# Side-chain chemistry of a minibinder against a bacterial YjbQ family protein

The site on this bacterial YjbQ family protein posed a mixed chemical problem. Nonpolar side chains from its strands and a helix lay among arginines, acidic residues and exposed backbone, so a binder had to cover a hydrophobic surface while accommodating the polar groups around it.

Target sequence: MSVTEIFDVRTTTRIETIDITSLVRSAIRKSGVDSGLACVFCPHTTAGLTIQENSDPKVKADLVGHLGKVVPHDGGYVSAEANSDAHIKSSIIGASMTLIVDAGKPVLGTWQALYFCEFDGPRSRRVMVRVIAG

The starting design was a helical minibinder of 85 residues: MTFEEAKERFLEAAVEDAADAIKNMSEDEFDEFMVSQFFKFQSKIVEIAKRFNDEALSEELRQRFDMVRNAIYRAFYEAHGLDYQ

This is the structural model for those sequences.
């Protein structure tokens, strides 16, 4: 039976990347699916999901820093909300990831980890994982 | 307690908690253990962020926990002759 796992992710700074790989690995294992697909979903318009290198923290710092240059906090946006940059970054990064499941695990390259990206923290956030056999 | 003392105590505890898991757990048990560690880390980071009210310290703690978590995964998979990747 396919079950959606929901995880509470609490962020502590306005811009933050959090390695959620362990949550996704657990959801896949609990699903009992040996081979298939896993969907990881961020149900927030001011956060996103990405796959990125997990060994050199400077790589993530460059990603976040350059994203902030492309979409500055004070960018002259028309919305009355003070967080338009977070909404744009969420759309650029994306709200979901699809992972190949093999041997009851997500297929990840040597340097890949799964990151929850906060653009408007601190907040209480959710991450959802659903696994489908196939 | 200073930030450095709080950081060191928590990281030492995380390593101690992991020693038994690395040696004795199945993959299924280890995945559950690592989820429990995620939430322990999260609760401590939130506590430290409130106590010290300094974003740079919160970010440092997060980075340190990421490193410890990665090390625990590597150690588990190496100890069991499994492919972490």
């Amino acid at each position: 039976m396919s079950v959606t796992e929901i995880f509470d992710v609490r962020t502590t700074t306005r811009i933050e990347t959090i390695d959620i790989t362990s949550l996704v690995r657990s959801a896949i294992r609990k699903s009992g699916v040996d081979s298939g697909l896993a969907c990881v979903f961020c149900p927030h318009t001011t956060a996103g999901l990405t796959i990125q290198e997990n060994s050199d923290p400077k790589v993530k710092a460059d990603l976040v820093g350059h994203l902030g240059k492309v979409v500055p906090h004070d960018g002259g946006y028309v919305s009355a909300e003070a967080n338009s940059d977070a909404h744009i970054k969420s759309s650029i990064i994306g709200a979901s990831m699809t992972l190949i499941v093999d041997a009851g695990k997500p297929v990840l390259g040597t340097w890949q980890a799964l990151y929850f990206c906060e653009f408007d923290g601190p907040r209480s956030r959710r991450v959802m994982v659903r696994v489908i056999a196939g | 307690m200073t930030f450095e003392e709080a950081k060191e105590r928590f990281l030492e505890a995380a390593v101690e908690d992991a020693a038994d898991a690395i040696k004795n757990m199945s993959e299924d048990e280890f995945d559950e253990f690592m989820v429990s560690q995620f939430f322990k880390f999260q609760s401590k980071i939130v506590e430290i962020a409130k106590r010290f009210n300094d974003e740079a310290l919160s970010e440092e703690l997060r980075q340190r926990f990421d490193m410890v978590r990665n090390a625990i995964y590597r150690a588990f998979y190496e100890a069991h002759g499994l492919d972490y990747q």

All structures and outcomes were computed, with each effect judged from a predicted interface and nothing measured in a laboratory. Each trial made replacements in the baseline, the best design up to that point. Residues belong to the binder unless identified as the target's.

## Trial 1: Glu27 to Pro and Val46 to Phe

Predicted binding was weaker with these replacements, and the baseline stayed. In helix 2, Glu27 had formed salt bridges with target Arg29 and Lys105, whereas proline only grazed the arginine. Phe46 rested against target Arg10, as valine had. The lost charge pairing was a plausible cause, although neither replacement was tested alone.

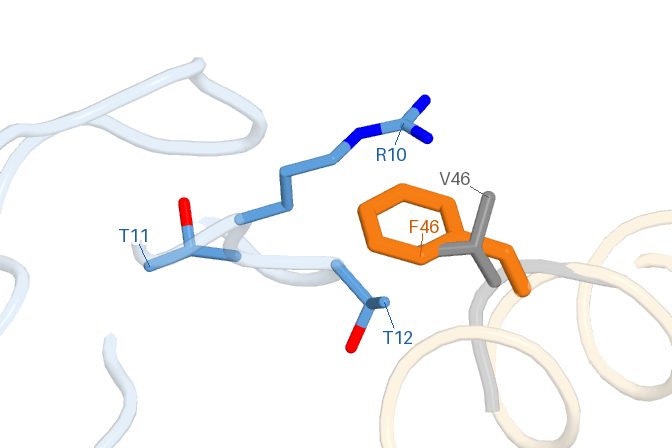
Val46 to Phe beside target Arg10 and Thr12, with the old side chain gray, the new one orange and target residues blue. Here and below, any dashes link polar atoms that lie close in one sampled model; the text goes by what most predictions agree on, which may be fewer bonds.

## Trial 2: Phe39 to Asn, Arg62 to Gln and Tyr84 to Phe

This combination was expected to reduce affinity and was dropped. Asn39 gave up the ring's packing against target Phe7 and Leu23. Gln62 lost a salt bridge to target Glu16 and a hydrogen bond to the backbone of target Arg10, while position 84 remained peripheral. Uncovering the nonpolar patch may have contributed to the loss.

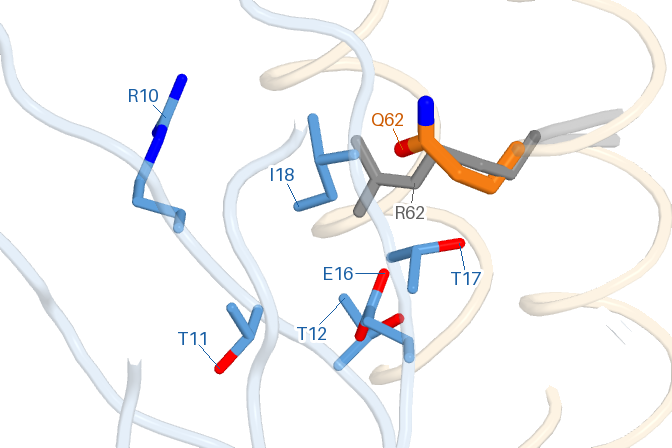
Arg62 to Gln near target Arg10, Glu16 and Ile18.

## Trial 3: Tyr84 to Phe

Alone, Tyr84 to Phe left predicted binding about the same and was not kept. Without its hydroxyl, this loop residue settled more closely against target Arg25. The hydrogen bond from Ser58 to target Thr12 disappeared, as in both earlier trials, suggesting that neither its loss nor Phe84 explained those outcomes.

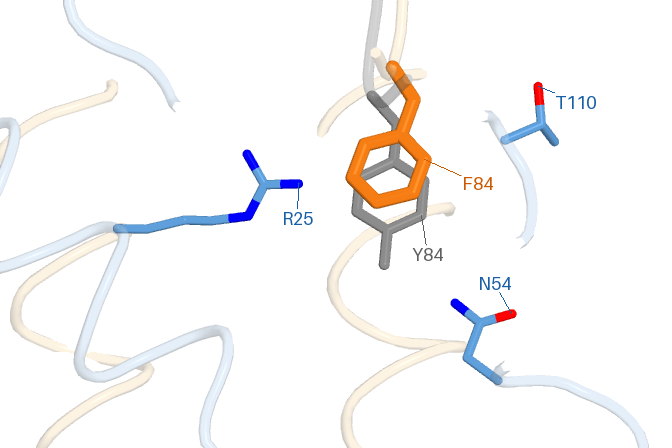
Tyr84 to Phe with target Arg25, Asn54 and Thr110.

## Trial 4: Gln42 to Met

Gln42 to Met was predicted to diminish binding, so glutamine stayed. Methionine preserved packing against target Val9 and Arg10 but could not reproduce the amide's hydrogen bonds to the target backbone at Asp8 and Arg10. Arg62 also lost its backbone hydrogen bond. Leaving that strand without polar partners probably carried a cost.

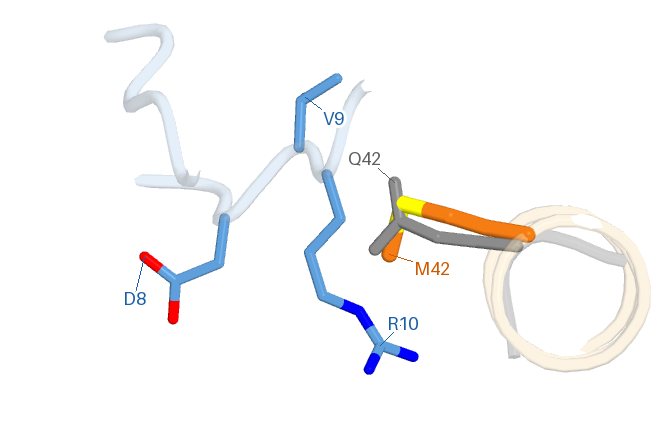
Gln42 to Met alongside target Asp8, Val9 and Arg10.

## Trial 5: Arg62 to Gln and Arg69 to Gln

These helix 3 replacements were expected to enhance affinity, and both entered the baseline. Salt bridges to target Glu16 and Asp19 vanished, although Gln62 still lay against target Ile18. Asp66 took over from Arg69 in hydrogen bonding to the backbone of target Asp19. The contacts did not fully explain the gain; perhaps the salt bridges had not repaid the cost of ordering and desolvating long, charged side chains.

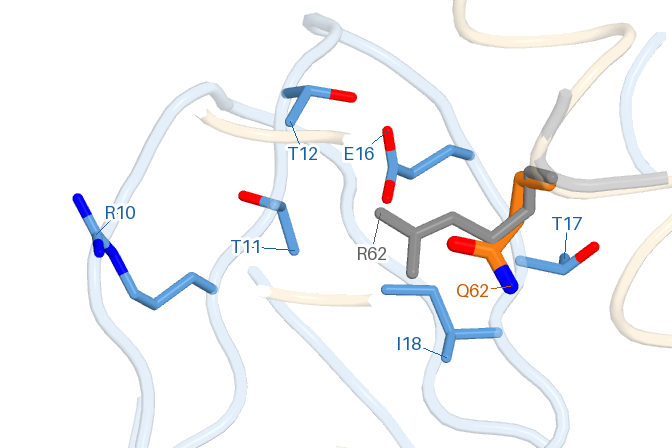
Arg62 to Gln facing target Glu16, Thr17 and Ile18.

## Trial 6: Phe30 to Leu

With Phe30 to Leu, predicted binding was stronger, and the variant became the baseline. Phenylalanine had made no lasting target contact, and leucine only brushed target Arg25. Neighbouring Asp31, however, gained packing and a salt bridge with that arginine, and Asn70 packed against target Asn54. The smaller side chain may have acted indirectly, letting helix 2 settle differently.

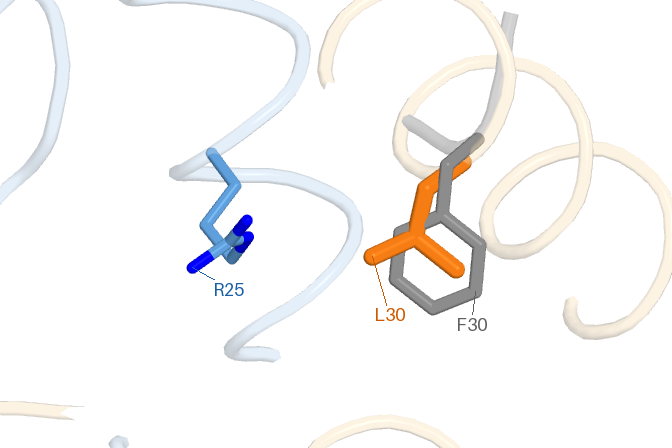
Phe30 to Leu near target Arg25.

## Trial 7: Ala19 to Lys

Ala19 to Lys made no appreciable difference to predicted binding and was not adopted. Neither side chain engaged the target from this helix 1 position, consistent with the neutral result, although Asn70 lost its packing against target Asn54.

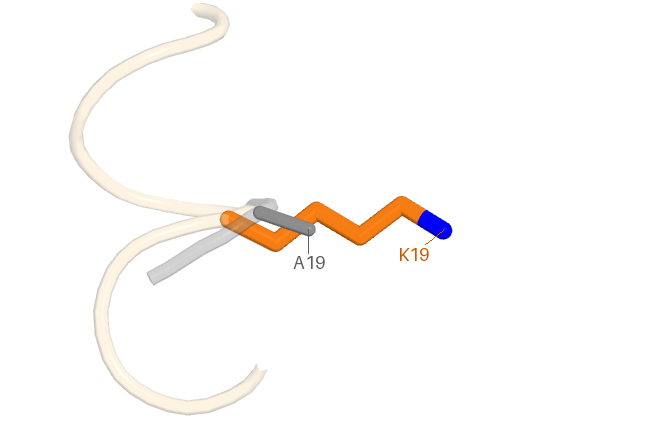
Ala19 to Lys, with no target residue close enough to draw.

## Trial 8: Phe38 to Tyr and Ala49 to Trp

Predicted binding was far weaker with this pair, which was discarded. Phe38 had covered target Ile18, Ile20 and Leu23, and Ala49 had sat against target Thr12. The variant could not be placed reliably on the target. A hydroxyl in a nonpolar patch or an indole in a methyl group's space could each have been responsible.

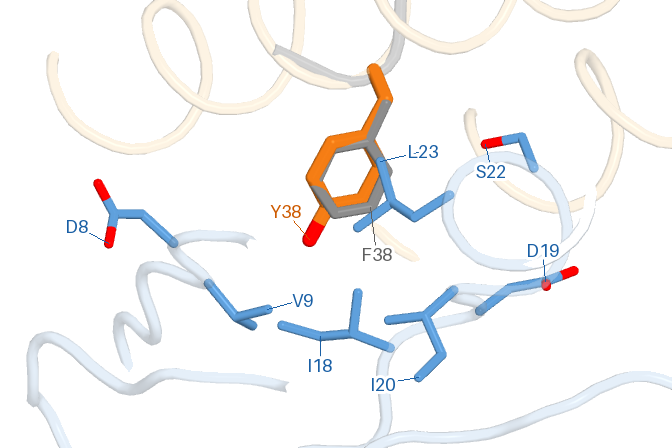
Phe38 to Tyr with target Ile18, Ile20 and Leu23.

## Trial 9: Asp28 to Pro, Ile45 to Asn and Asn70 to Glu

Together these were predicted to diminish binding, leaving the baseline unchanged. Pro28 lost the salt bridge to target Arg29, Asn45 loosened the contact with target Thr12, and Glu70 kept packing against target Asn54 but no longer hydrogen bonded to it. New polar contacts from Glu27 and Glu32 apparently did not compensate.

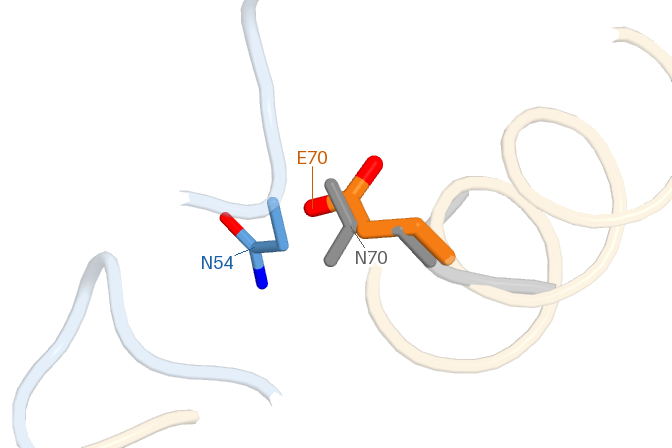
Asn70 to Glu beside target Asn54.

## Trial 10: Val46 to Thr, Asp66 to His and Gln85 to Ser

This set was expected to reduce affinity sharply and was rejected. Thr46 made only glancing contact with target Arg10, where valine had packed, and Ser85 stayed marginal. His66 hydrogen bonded to target Asp19 and Asn54, while Asn70 lost contacts with the latter. Histidine relieved a close approach of negative charges but may have displaced a useful neighbour.

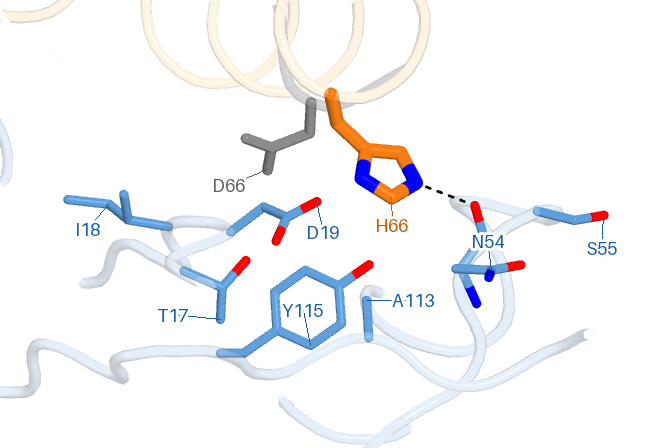
Asp66 to His among target Asp19, Asn54 and Tyr115.

## Trial 11: Tyr73 to Asp

Tyr73 to Asp gave weaker predicted binding, and tyrosine was retained. Its ring had lain against target Ser22 and Arg25. Aspartate formed a salt bridge with that arginine instead, and Tyr77 lost its hydrogen bond to the same residue. Broad aromatic packing seemed to suit this spot better than a charge pair.

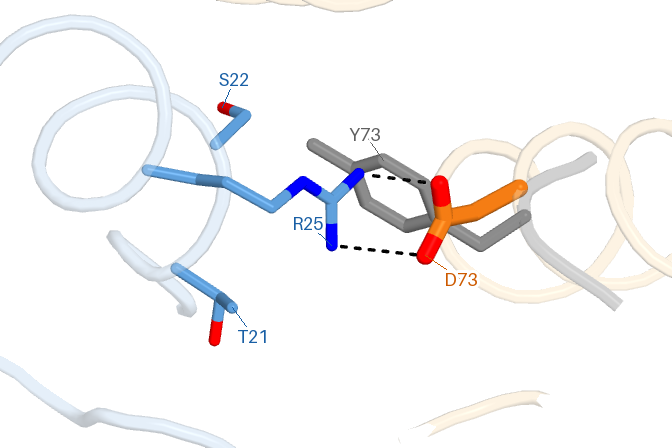
Tyr73 to Asp opposite target Ser22 and Arg25.

## Trial 12: Phe38 to Met and Glu55 to Tyr

The pair was predicted to diminish binding greatly and was set aside. Met38 reached target Leu23 but not Ile18 or Ile20, and Phe39 lost contact with target Phe7. Tyr55 rested on target Thr12, giving up glutamate's contacts with target Thr13 and the backbone of Arg14. Flexible methionine may have filled the hydrophobic patch less well than a ring.

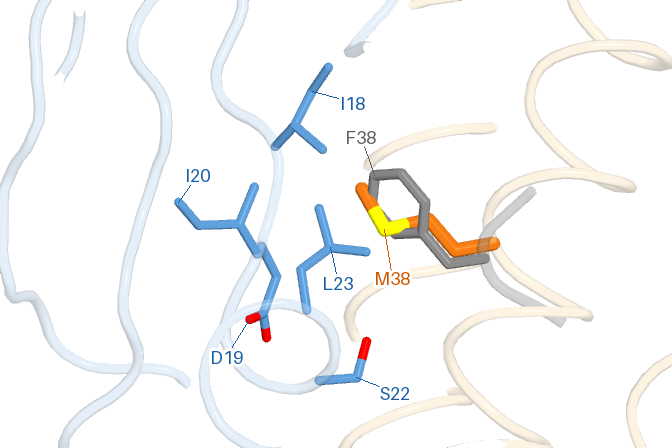
Phe38 to Met near target Ile18, Ile20 and Leu23.

## Trial 13: Leu30 to Asn and Phe38 to His

Much weaker predicted binding followed, and neither replacement was kept. No dependable arrangement of the complex emerged. Both made nonpolar positions polar, and histidine plausibly matched target Ile18, Ile20 and Leu23 poorly, though its effect could not be separated from that of Asn30.

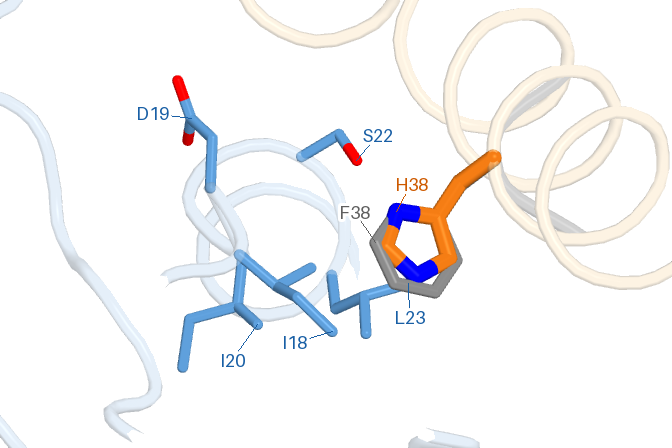
Phe38 to His with target Ile18, Ile20 and Leu23.

## Trial 14: Met25 to Leu, Gln37 to His and Lys40 to Arg

These replacements were predicted to boost binding, and all were carried forward. None of the positions, in helix 2 and the preceding loop, touched the target consistently before or after. Elsewhere, Val46 gained packing against target Thr12 and Gln85 a hydrogen bond to the backbone of target Gln112, while Phe38 and Gln42 shed some contacts. The benefit was presumably indirect, and its source remained unclear.

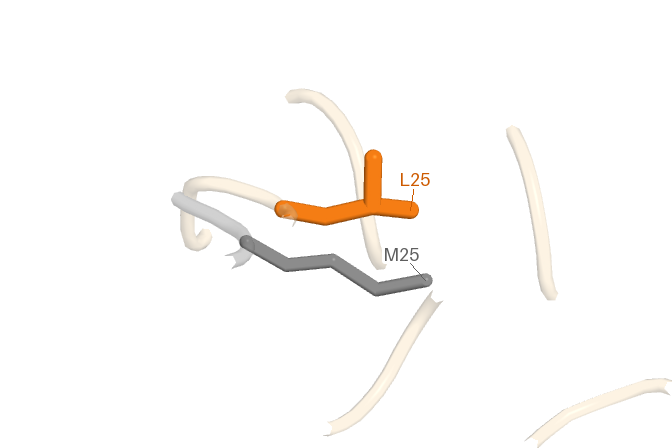
Met25 to Leu, with no target residue near enough to show.

## Trial 15: Asp66 to Leu and Gln85 to Asn

Predicted binding became far weaker, so the baseline held. Leu66 packed against target Asp19, Asn54 and Tyr115 but lost aspartate's hydrogen bond to the target backbone. The shorter Asn85 no longer bonded to the backbone of target Gly109, Thr110 and Gln112. Extra packing appeared a poor substitute for these directional contacts.

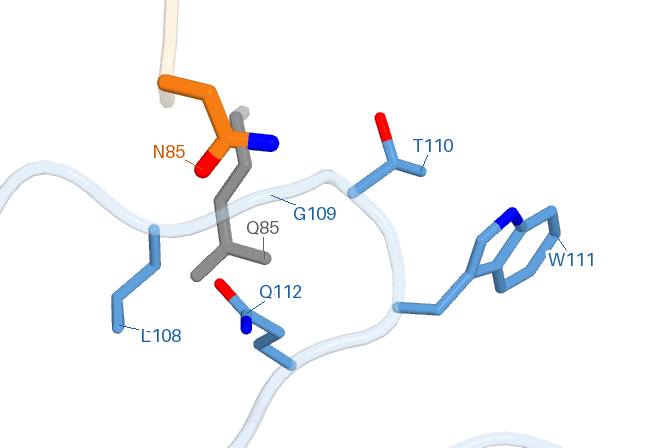
Gln85 to Asn beside target Gly109, Thr110 and Gln112.

## Trial 16: Val35 to Lys, Tyr73 to Asp and Tyr84 to Glu

Introducing these charges was expected to reduce affinity severely, and the variant was dropped. Its placement was too uncertain to assign contacts. Val35 had packed against target Leu23 and Ser26, so lysine there may have compounded the penalty already seen for Asp73 alone.

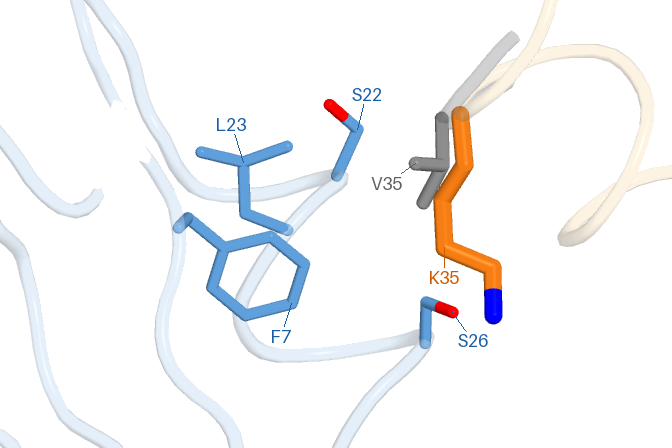
Val35 to Lys, laid onto the earlier design's pose, near target Phe7, Leu23 and Ser26.

## Trial 17: Val35 to Arg, Val46 to Glu and Met67 to Trp

This variant had far weaker predicted binding and was not retained. Arg35 formed a salt bridge with target Glu5 but left target Leu23, Glu46 paired with target Arg10, and Trp67 remained at the margin. The contacts did not account for so large a loss, although desolvating charges where valines had packed could have been costly.

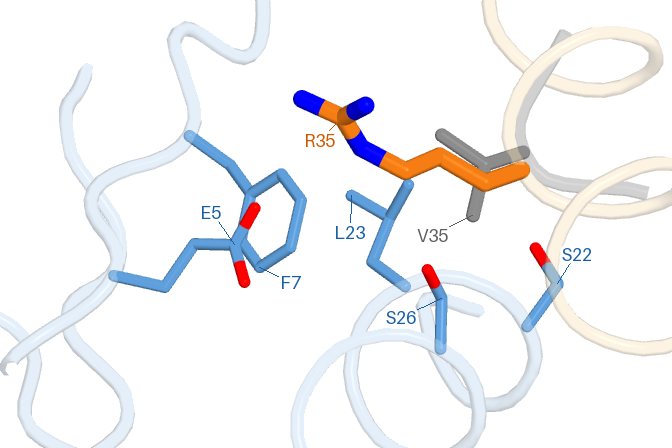
Val35 to Arg among target Glu5, Phe7, Leu23 and Ser26.

## Trial 18: Asp31 to Asn, Gln63 to Arg and Tyr73 to Ala

The combination was predicted to diminish binding markedly and was rejected. Without a reliable bound structure, only the former contacts offered clues. Asn31 lacked the charge that had paired with target Arg25 and Arg29, Ala73 lacked the ring that had covered target Ser22 and Arg25, and Arg63 put a charge where glutamine had met target Pro57.

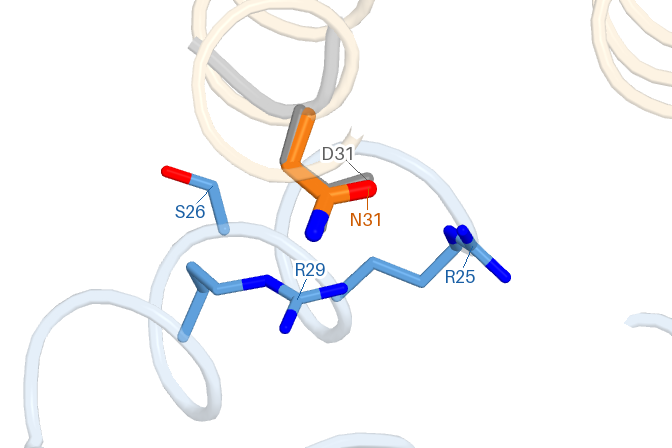
Asp31 to Asn, laid onto the earlier design's pose, near target Arg25, Ser26 and Arg29.

## Trial 19: Arg9 to Glu and Gln85 to Arg

Expected affinity was essentially unchanged, and the baseline stood. Position 9 made no sustained target contact. Arg85 preserved packing against target Leu108 and hydrogen bonds to the backbone of target Gly109 and Gln112, suggesting that another long hydrogen bond donor could stand in for glutamine.

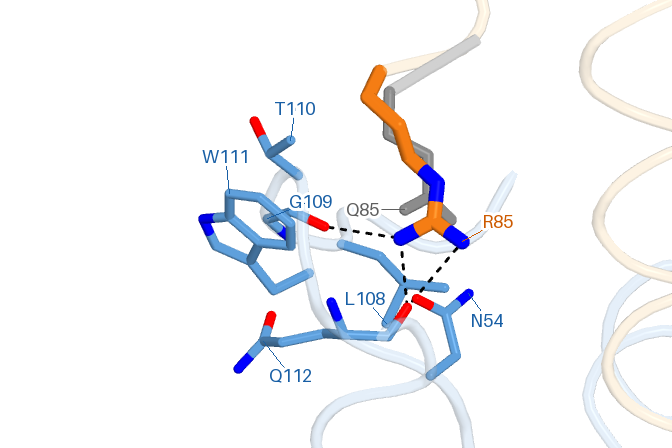
Gln85 to Arg with target Leu108, Gly109, Thr110 and Gln112.

## The final design and what the predictions favored

The best design came from trial 14, and its predicted binding was far stronger than that of the start. It carried Met25 to Leu, Phe30 to Leu, Gln37 to His, Lys40 to Arg, Arg62 to Gln and Arg69 to Gln.

Final sequence: MTFEEAKERFLEAAVEDAADAIKNLSEDELDEFMVSHFFRFQSKIVEIAKRFNDEALSEELQQRFDMVQNAIYRAFYEAHGLDYQ

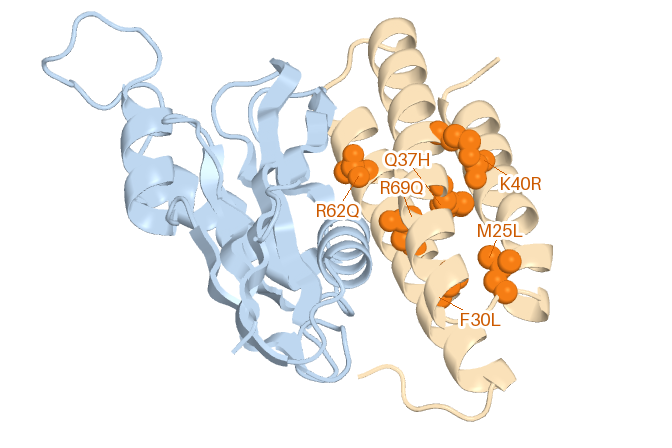
The whole final complex, with the target pale blue, the binder pale orange and side chains that differ from the start as orange spheres.

The predictions favored a nonpolar face on helix 2, with Val35, Phe38 and Phe39 covering target Phe7, Ile18 and Leu23, and compact Val46 and Ala49 near target Thr12. Beside this face, acidic residues at 27, 28 and 31 met target Arg25, Arg29 and Lys105. On helix 3, the preferred arrangement combined glutamines at 62 and 69, hydrogen bonding from Asp66 and Asn70, and an aromatic ring at 73. Glutamine fared better than methionine at 42, and either glutamine or arginine served at 85.

The predictions argued against replacing Phe38, charging the valine positions, removing the acidic residues or shortening residue 85, although these lessons all came from combined replacements. Nor did they favor adding salt bridges at the expense of packing, as the isolated replacement of Tyr73 showed most clearly.